# Side-chain replacements in a minibinder against a single-stranded DNA-binding protein

The target is a single-stranded DNA-binding protein from a Bacteroidota bacterium.

Target sequence: MRGVNKVILMGNVGSDPEIQTLEGGIKLAKFRLATTEGIKDKNGNRITEWHNIVAWRFLGEFCLKYVHKGDLVFIEGRLRTHSWNDANNNKHYKTEVIADTVNIHSKKESPRNNSETSITASVEAPVEPGSSDQSDDLPF

Starting binder sequence: GSGSLSEAEFDKMQDEMFLKFIANMQRKHKAMLEELEGLEDEEYERLKAIKDAEFDAENRRFMAEMERRRAAFEAAQQ

Here is the predicted structure of the unmutated complex.
């Protein structure tokens, strides 16, 4: 019988979701989610884990329209690891969270612009080589 | 803006409708996944594909309705 594969995350969105349209017109949205836990590293800094979120079909369309960089979101889903070979025939692995539920708990910039005085620490997105078409570097 | 401030009210109504729709869709989707949990792999995949198509159709009907409401609102603004 099948085991349990459940993931529950609540964290901040690292960048606006990217769209992908597959054969048959099936849409999906991809974005990175940061969760900062209470555990500190040896330097006293809280550890942030980055998760690759994939939302299919109607959830993907919802994410593309309503999920934005900095938003605090709650996700339930499952882990999925896939692999591929690159042009040099090296095998790579990527683990993604396939979202079953996405709920937005707070938006960084609401329709009312009075949020300009709100959270600025929610945007700690790493730059990944495979998704780094963005123009700006973030100083750390 | 226009002489009516209904654009902001319209946007708020559209967002509320969208969020309620999505919450309901997510609840149904989660319930479907739980009902399919006990099925053998081929049955699971086959029924899930059917249900995915049903969710897609419902989502498209809703999105089309939202677009129709947007168009009607814009026509009334002119």
């Amino acid at each position: 019988m099948r085991g349990v594969n459940k993931v529950i995350l609540m964290g901040n969105v690292g960048s606006d979701p990217e769209i992908q349209t597959l054969e048959g017109g099936i849409k999906l949205a991809k974005f990175r989610l940061a969760t900062t836990e209470g555990i500190k590293d040896k330097n006293g800094n809280r550890i942030t884990e980055w998760h690759n979120i994939v939302a299919w079909r109607f959830l993907g369309e919802f994410c593309l329209k309503y999920v934005h960089k900095g938003d605090l979101v709650f996700i339930e889903g499952r882990l999925r690891t896939h692999s591929w070979n690159d042009a040099n025939n090296n095998k790579h692995y990527k683990t993604e969270v396939i979202a079953d539920t996405v709920n937005i708990h707070s938006k960084k910039e609401s329709p009312r612009n009075n949020s300009e005085t709100s959270i600025t620490a929610s945007v700690e997105a790493p730059v990944e080589p495979g998704s780094s078409d963005q123009s700006d570097d973030l100083p750390f | 803006g226009s002489g009516s401030l209904s654009e902001a009210e319209f946007d708020k109504m559209q967002d509320e409708m969208f969020l309620k729709f999505i919450a309901n869709m997510q609840r149904k989707h989660k319930a479907m996944l739980e009902e399919l949990e006990g099925l053998e792999d081929e049955e699971y995949e086959r029924l899930k594909a059917i249900k995915d198509a049903e969710f897609d159709a419902e989502n498209r009907r809703f999105m089309a309705e939202m677009e129709r409401r947007r168009a009607a609102f814009e026509a009334a603004q002119q």

All structures and binding outcomes here come from computation, not from measurement.

## Trial 1: p.Phe18Trp/p.Gln26Leu

This pair is predicted to bind far more weakly than the baseline, the best design so far, which remains the starting binder. In the binder's first helix, Phe18 rests against target Phe62, Lys65 and Tyr66, while Gln26 touches target Leu59 and Thr101 and hydrogen-bonds to the Val102 backbone. The variant has no reliable binding geometry. Tryptophan may be too bulky, and leucine cannot make that hydrogen bond.

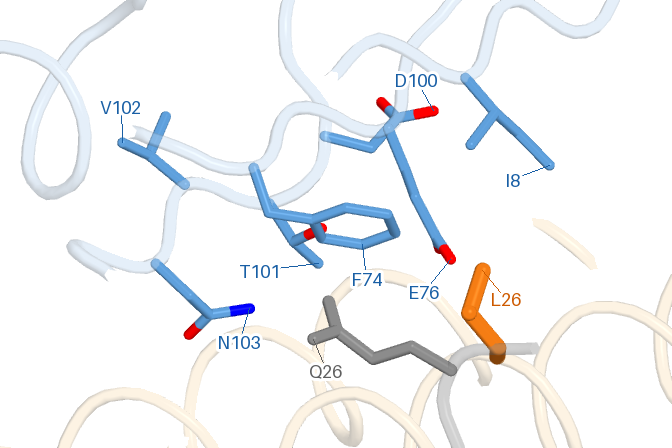
Binder p.Gln26Leu near target Thr101, Val102 and Asn103, with the old side chain gray, the new one orange and target residues blue. Throughout, dashed lines are the polar contacts of just the one model drawn; the text follows the consensus of the predictions, so the two can differ.

## Trial 2: p.His29Phe/p.Asp56Tyr

These replacements are expected to reduce affinity sharply and are dropped. Binder His29, in the first helix, lies against target Phe58, and binder Asp56, in the second, forms a salt bridge with target Arg57. No dependable complex emerges. Losing the charge pair is a plausible cause, though the larger, nonpolar ring at position 29 could also contribute.

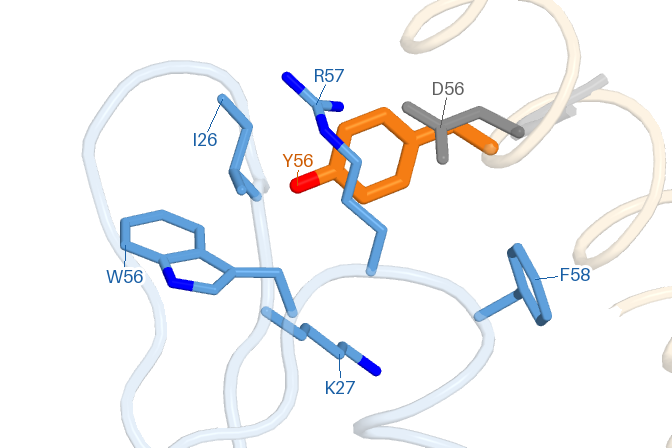
Binder p.Asp56Tyr with target Trp56, Arg57 and Phe58.

## Trial 3: p.Asp52Arg/p.Phe55Leu

This second-helix pair is predicted to be tolerated, with no clear gain, so the baseline stands. Binder Asp52 forms a salt bridge with target Arg57; arginine keeps the contact despite bringing like charges together. Binder Leu55 only grazes target Phe58, which the original ring leans on. The binder shifts, and its His29 gains packing and a hydrogen bond with target Asp100, perhaps offsetting the losses.

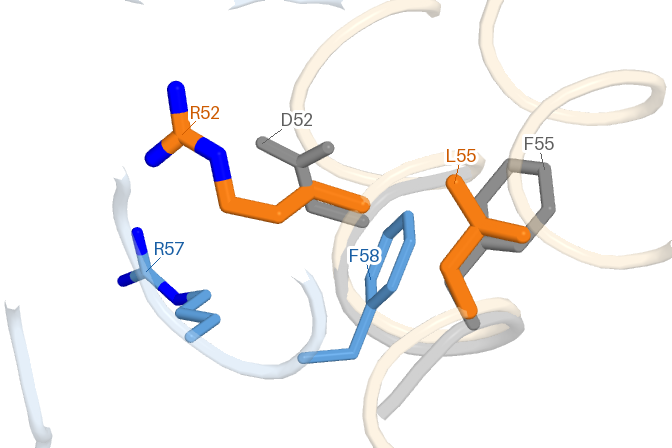
Binder p.Asp52Arg/p.Phe55Leu with target Arg57 and Phe58.

## Trial 4: p.Gln26Ile/p.Lys30Gln

The combination is predicted to be severely damaging and is not kept. Isoleucine removes the amide that links binder position 26 to the target's Val102 backbone. One turn along the helix, glutamine removes the charge that pairs binder Lys30 with target Glu76. The variant cannot be placed with confidence, and either loss might be responsible.

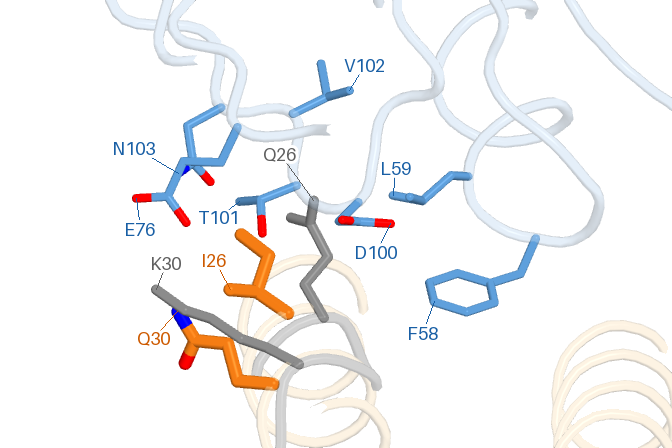
Binder p.Gln26Ile/p.Lys30Gln with target Glu76, Thr101 and Val102.

## Trial 5: p.Gln26Ile/p.Glu37Asp

This variant is predicted to bind much more weakly, leaving the baseline unchanged. Binder Glu37, late in the first helix, only brushes target Arg2 and Gly3, and aspartate preserves its charge. Again no trustworthy arrangement is found. With so mild a partner, suspicion falls on the loss of binder Gln26 and its hydrogen bond to a target strand.

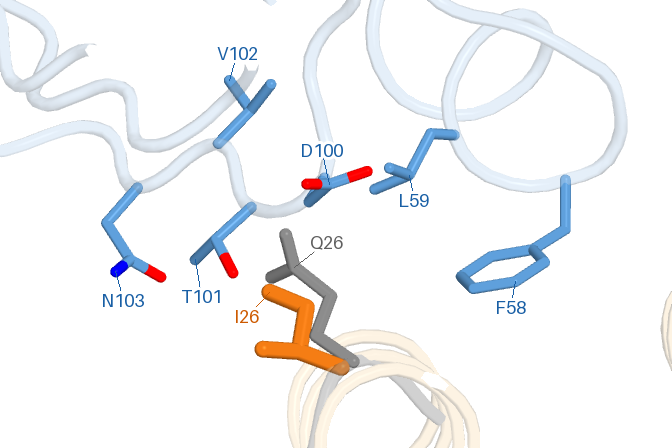
Binder p.Gln26Ile with target Leu59, Thr101 and Val102.

## Trial 6: p.Met25Ala/p.Gly38Ala

A large drop in affinity is expected from these alanines, and neither is retained. Binder Met25 covers part of target Phe58, whereas binder Gly38, at the end of the first helix, hardly reaches target Met1 and Arg2. The binding geometry becomes uncertain. Shortening methionine probably leaves a hydrophobic gap, but replacing glycine could also strain the turn out of the helix.

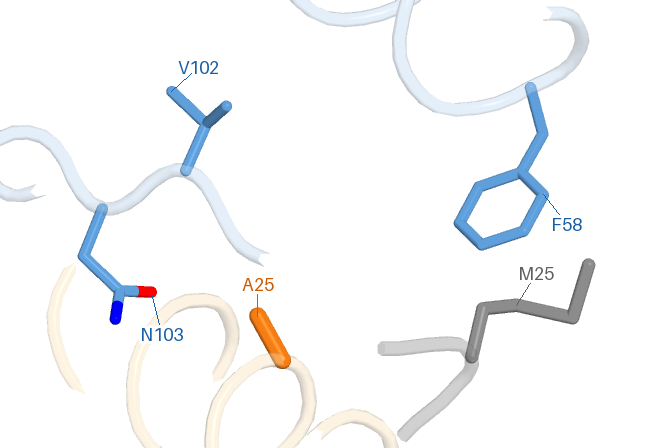
Binder p.Met25Ala with target Phe58, Val102 and Asn103.

## Trial 7: p.Asp15Met/p.Phe18Leu

Together these are predicted to be highly damaging, so the baseline holds. Binder Asp15 touches and hydrogen-bonds to target Tyr66, and binder Phe18 meets the same tyrosine along with target Phe62 and Lys65. No convincing complex results. Methionine is a poor hydrogen-bond partner and leucine lacks a broad, flat face, so both may suit this aromatic patch badly.

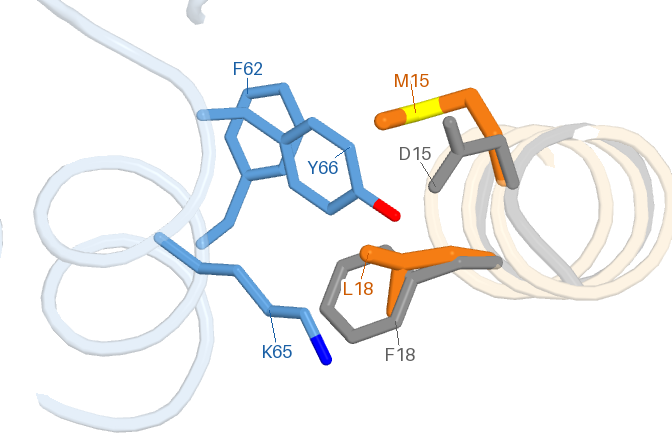
Binder p.Asp15Met/p.Phe18Leu with target Phe62, Lys65 and Tyr66.

## Trial 8: p.Gln26Arg/p.Asp52Asn

The pair is expected to reduce affinity greatly and is set aside. It exchanges the binder amide beside target Val102 for a longer, charged group and neutralizes a binder partner of target Arg57. The variant has no well-defined placement. Since trial 3 tolerates losing binder Asp52, position 26 is the likelier cause, suggesting that polarity alone cannot substitute for glutamine's fit.

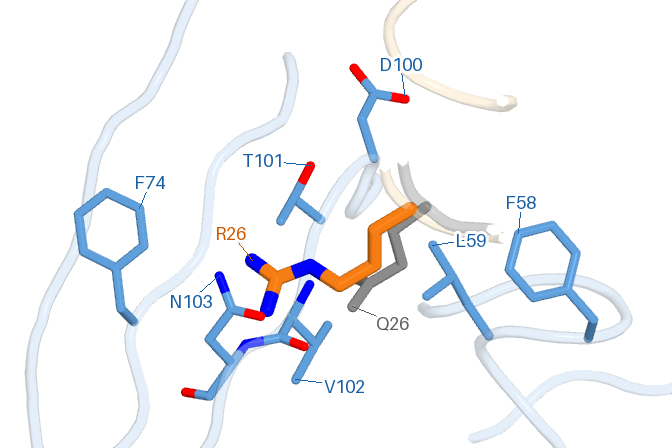
Binder p.Gln26Arg with target Leu59, Thr101, Val102 and Asn103.

## Trial 9: p.Glu40Gly/p.Asp52Leu

The resulting binder is predicted to bind far more weakly and is discarded. Binder Glu40, in the loop between the helices, scarcely contacts target Arg2, while binder Asp52 pairs with target Arg57. No reliable complex is obtained. Given trial 3, the missing salt bridge is an incomplete explanation; glycine may loosen the loop, or leucine may fit poorly.

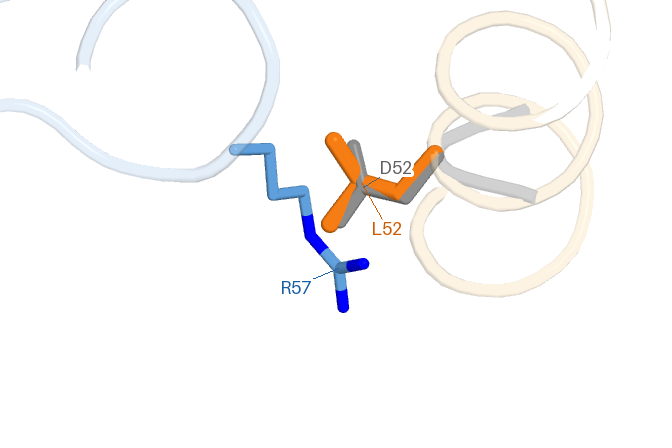
Binder p.Asp52Leu with target Arg57.

## Trial 10: p.Leu19Phe/p.Asn24Tyr

This first-helix pair is predicted to bind far more tightly and becomes the baseline. Binder Leu19 reaches only target Phe62, but phenylalanine also meets target Tyr66 and Ile104. Neither residue at binder position 24 makes a lasting contact. The binder moves, giving up the salt bridge from its Asp41 to target Arg2. Fuller coverage of the hydrophobic patch plausibly explains the gain, although the replacements are not tested separately.

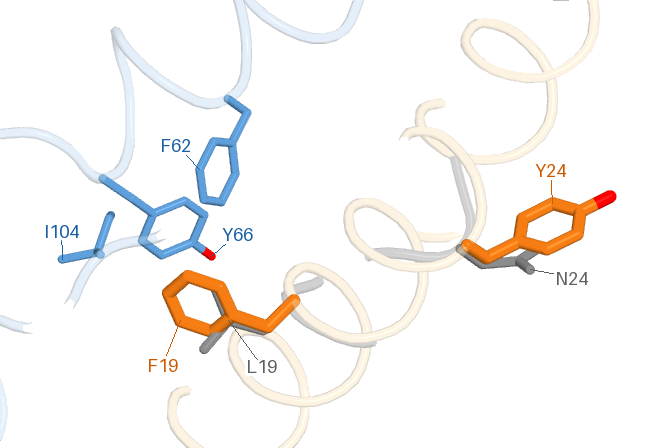
Binder p.Leu19Phe/p.Asn24Tyr with target Phe62, Tyr66 and Ile104.

## Trial 11: p.Phe19Leu/p.His29Tyr

These changes are predicted to be strongly damaging, and the trial 10 design stays. The restored binder Leu19 only skims target Phe62 and Tyr66 and misses Ile104. Binder Tyr29 keeps histidine's contact with target Phe58 and adds Asp100. As the binder shifts, its Gln26 loses a baseline hydrogen bond to target Asn103. This supports a ring at position 19, without clearing Tyr29 of blame.

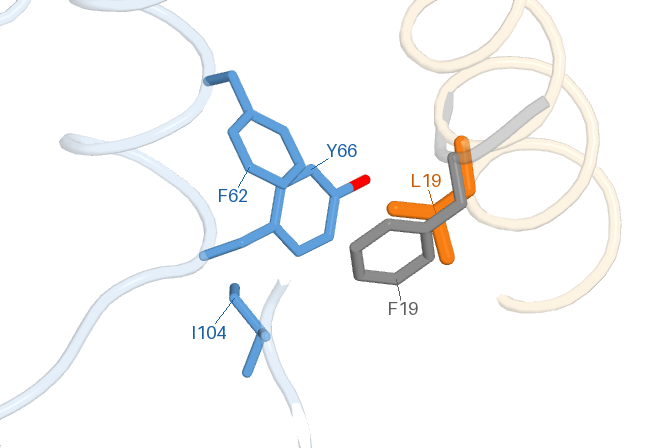
Binder p.Phe19Leu with target Phe62, Tyr66 and Ile104.

## Trial 12: p.Met17Arg/p.Glu65Arg

The two arginines are expected to enhance affinity, and both join the baseline. Neither original residue has a persistent target contact. Now binder Arg17, in the first helix, lies against target Phe140, and binder Arg65, in the second, against target Leu138. In the adjusted complex, binder Phe62 also meets target Phe140, and binder Arg69 hydrogen-bonds to that residue's backbone. The target's tail is acidic with a hydrophobic tip, which may suit arginine's positive charge and long carbon chain.

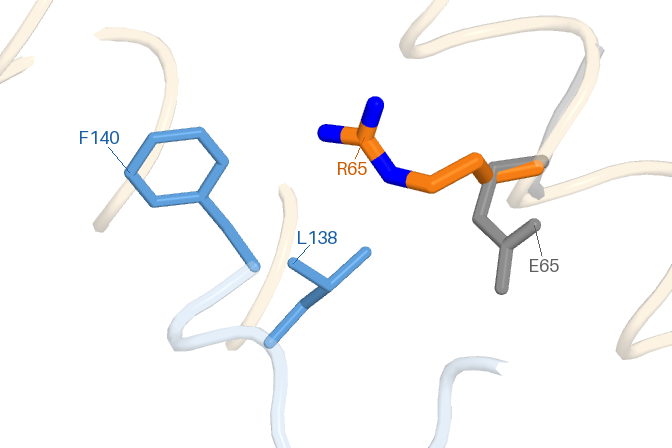
Binder p.Glu65Arg with target Leu138 and Phe140.

## Trial 13: p.Asp52Thr/p.Arg65Ala

This variant is predicted to bind much more weakly, so the trial 12 design is retained. In that baseline, binder Asp52 touches target Arg57 without a salt bridge, and binder Arg65 rests on target Leu138. The variant lacks a credible placement. Alanine may be too short to hold the tail, though a helix-weakening effect of threonine cannot be excluded.

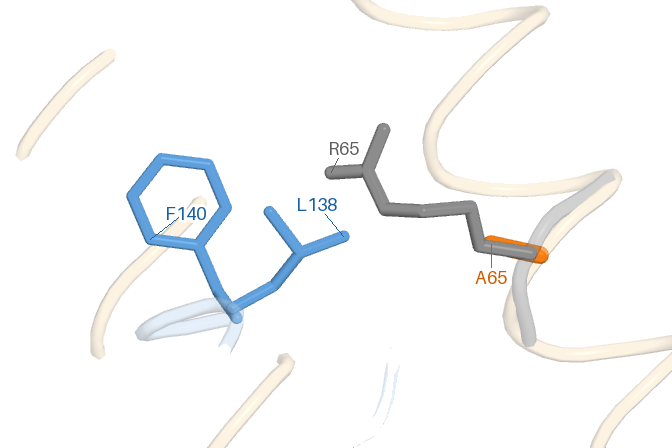
Binder p.Arg65Ala with target Leu138 and Phe140.

## Trial 14: p.Phe21Tyr/p.Asp52Tyr

Both tyrosines together are predicted to be tolerated, but offer no clear advantage and are not adopted. Binder position 21, in the first helix, still meets target Phe140, and position 52 still meets target Arg57. A shift brings binder Phe19 against target Ile119 and binder Met63 against target Glu61, while binder Gln26 loses its bond to target Asn103. These changes may cancel out, and position 52 again appears not to require an acid.

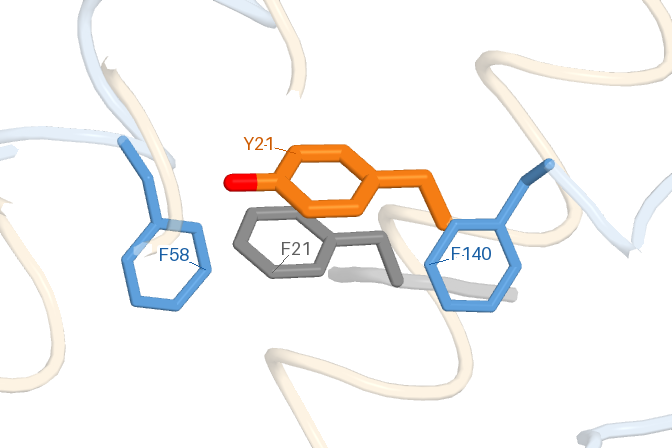
Binder p.Phe21Tyr with target Phe58 and Phe140.

## Trial 15: p.Glu9Asp/p.Glu37Val

The pair is expected to reduce affinity, and the baseline is unchanged. Binder position 9 has no consistent target contact before or after, and Val37 loses glutamate's faint touch on target Met1. The shifted binder even gains a salt bridge from its Arg69 to target Asp136. Contacts do not explain this result, though both new residues generally favor helices less than glutamate does.

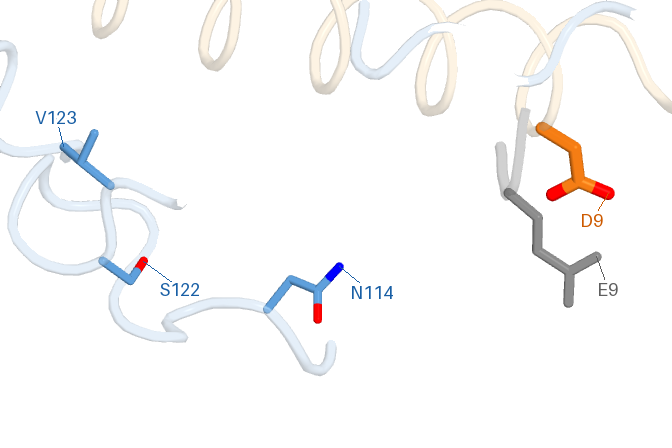
Binder p.Glu9Asp with target Asn114, Ser122 and Val123.

## Trial 16: p.Leu39Phe/p.Arg69Glu

These replacements are predicted to be very damaging and are rejected. Binder loop position 39, previously without a stable contact, gains a backbone hydrogen bond to target Arg2, as does binder Glu37. In the second helix, however, binder Glu69 loses arginine's bond to the target's Phe140 backbone. The complex rearranges: binder Phe21 and Tyr24 lose contact with that residue, and binder Gln26 its bond to target Asn103. The new negative charge plausibly repels the acidic tail.

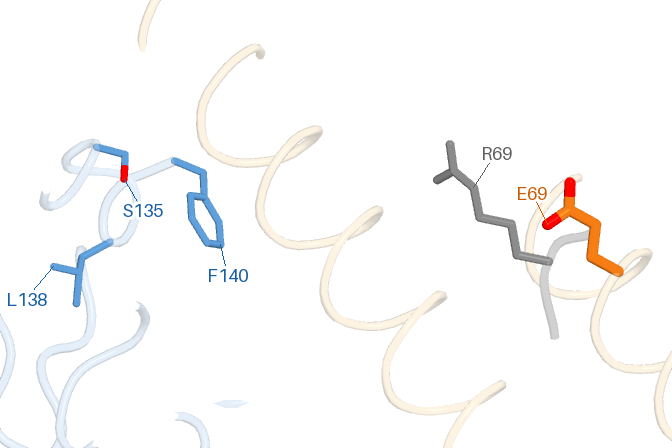
Binder p.Arg69Glu with target Ser135, Leu138 and Phe140.

## Trial 17: p.Met13Gln/p.Phe18Tyr

This first-helix pair is predicted to be advantageous and is carried forward. Binder position 13 makes no sustained target contact with either side chain, and binder Tyr18 meets the same target residues as phenylalanine: Phe62, Lys65 and Tyr66. The contacts therefore leave the gain unexplained. Tyrosine preserves the ring's shape, and both replacements may make exposed surfaces more compatible with water.

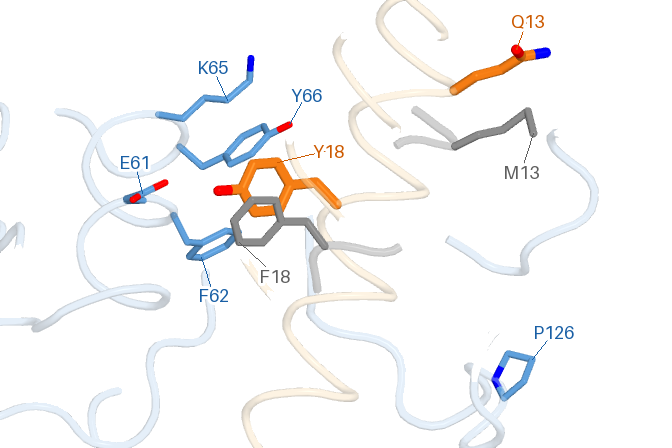
Binder p.Met13Gln/p.Phe18Tyr with target Phe62, Lys65 and Tyr66.

## The resulting design

The best design overall comes from trial 17 and carries p.Met13Gln/p.Met17Arg/p.Phe18Tyr/p.Leu19Phe/p.Asn24Tyr/p.Glu65Arg. It is predicted to bind far more tightly than the starting binder, with a confidently modelled interface.

Final binder sequence: GSGSLSEAEFDKQQDERYFKFIAYMQRKHKAMLEELEGLEDEEYERLKAIKDAEFDAENRRFMARMERRRAAFEAAQQ

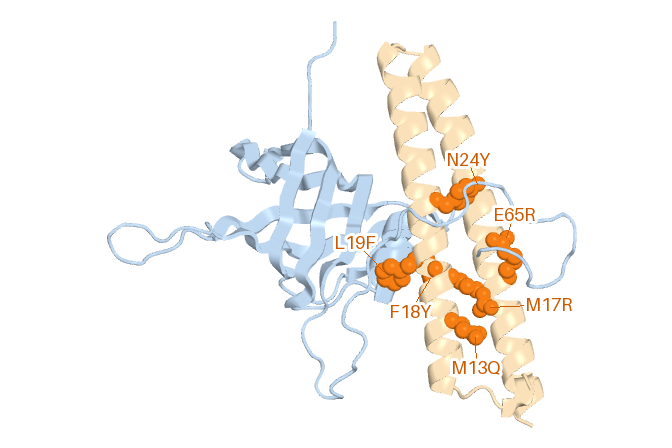
The whole final complex, with the target pale blue, the binder pale orange and side chains that differ from the start as orange spheres.

## What this target wants from a binder

The predictions favor aromatic coverage of target Phe62 and Tyr66, supplied by binder Tyr18 and Phe19, with binder Asp15 hydrogen-bonding to the target tyrosine. Target Phe58 is enclosed by binder Ile22, Met25, His29, Phe55 and Asn59. Binder Gln26 supplies an amide that bonds to the target's Val102 backbone and Asn103. Binder Asp56 pairs with target Arg57, while position 52 accepts arginine or tyrosine in the combinations tried.

At the target's tail, the predictions favor positive charge alongside rings. Binder Arg17, Lys20, Phe21, Tyr24 and Phe62 surround target Phe140, and binder Arg65 and Arg69 bond to its backbone while engaging target Leu138 and Asp136, respectively.

Because every trial changes two residues, individual lessons remain inferences. The predictions argue against replacing binder Gln26 or Asp56, shrinking the side chains at binder positions 18, 19, 25 or 65, and facing the target's acidic tail with negative charge.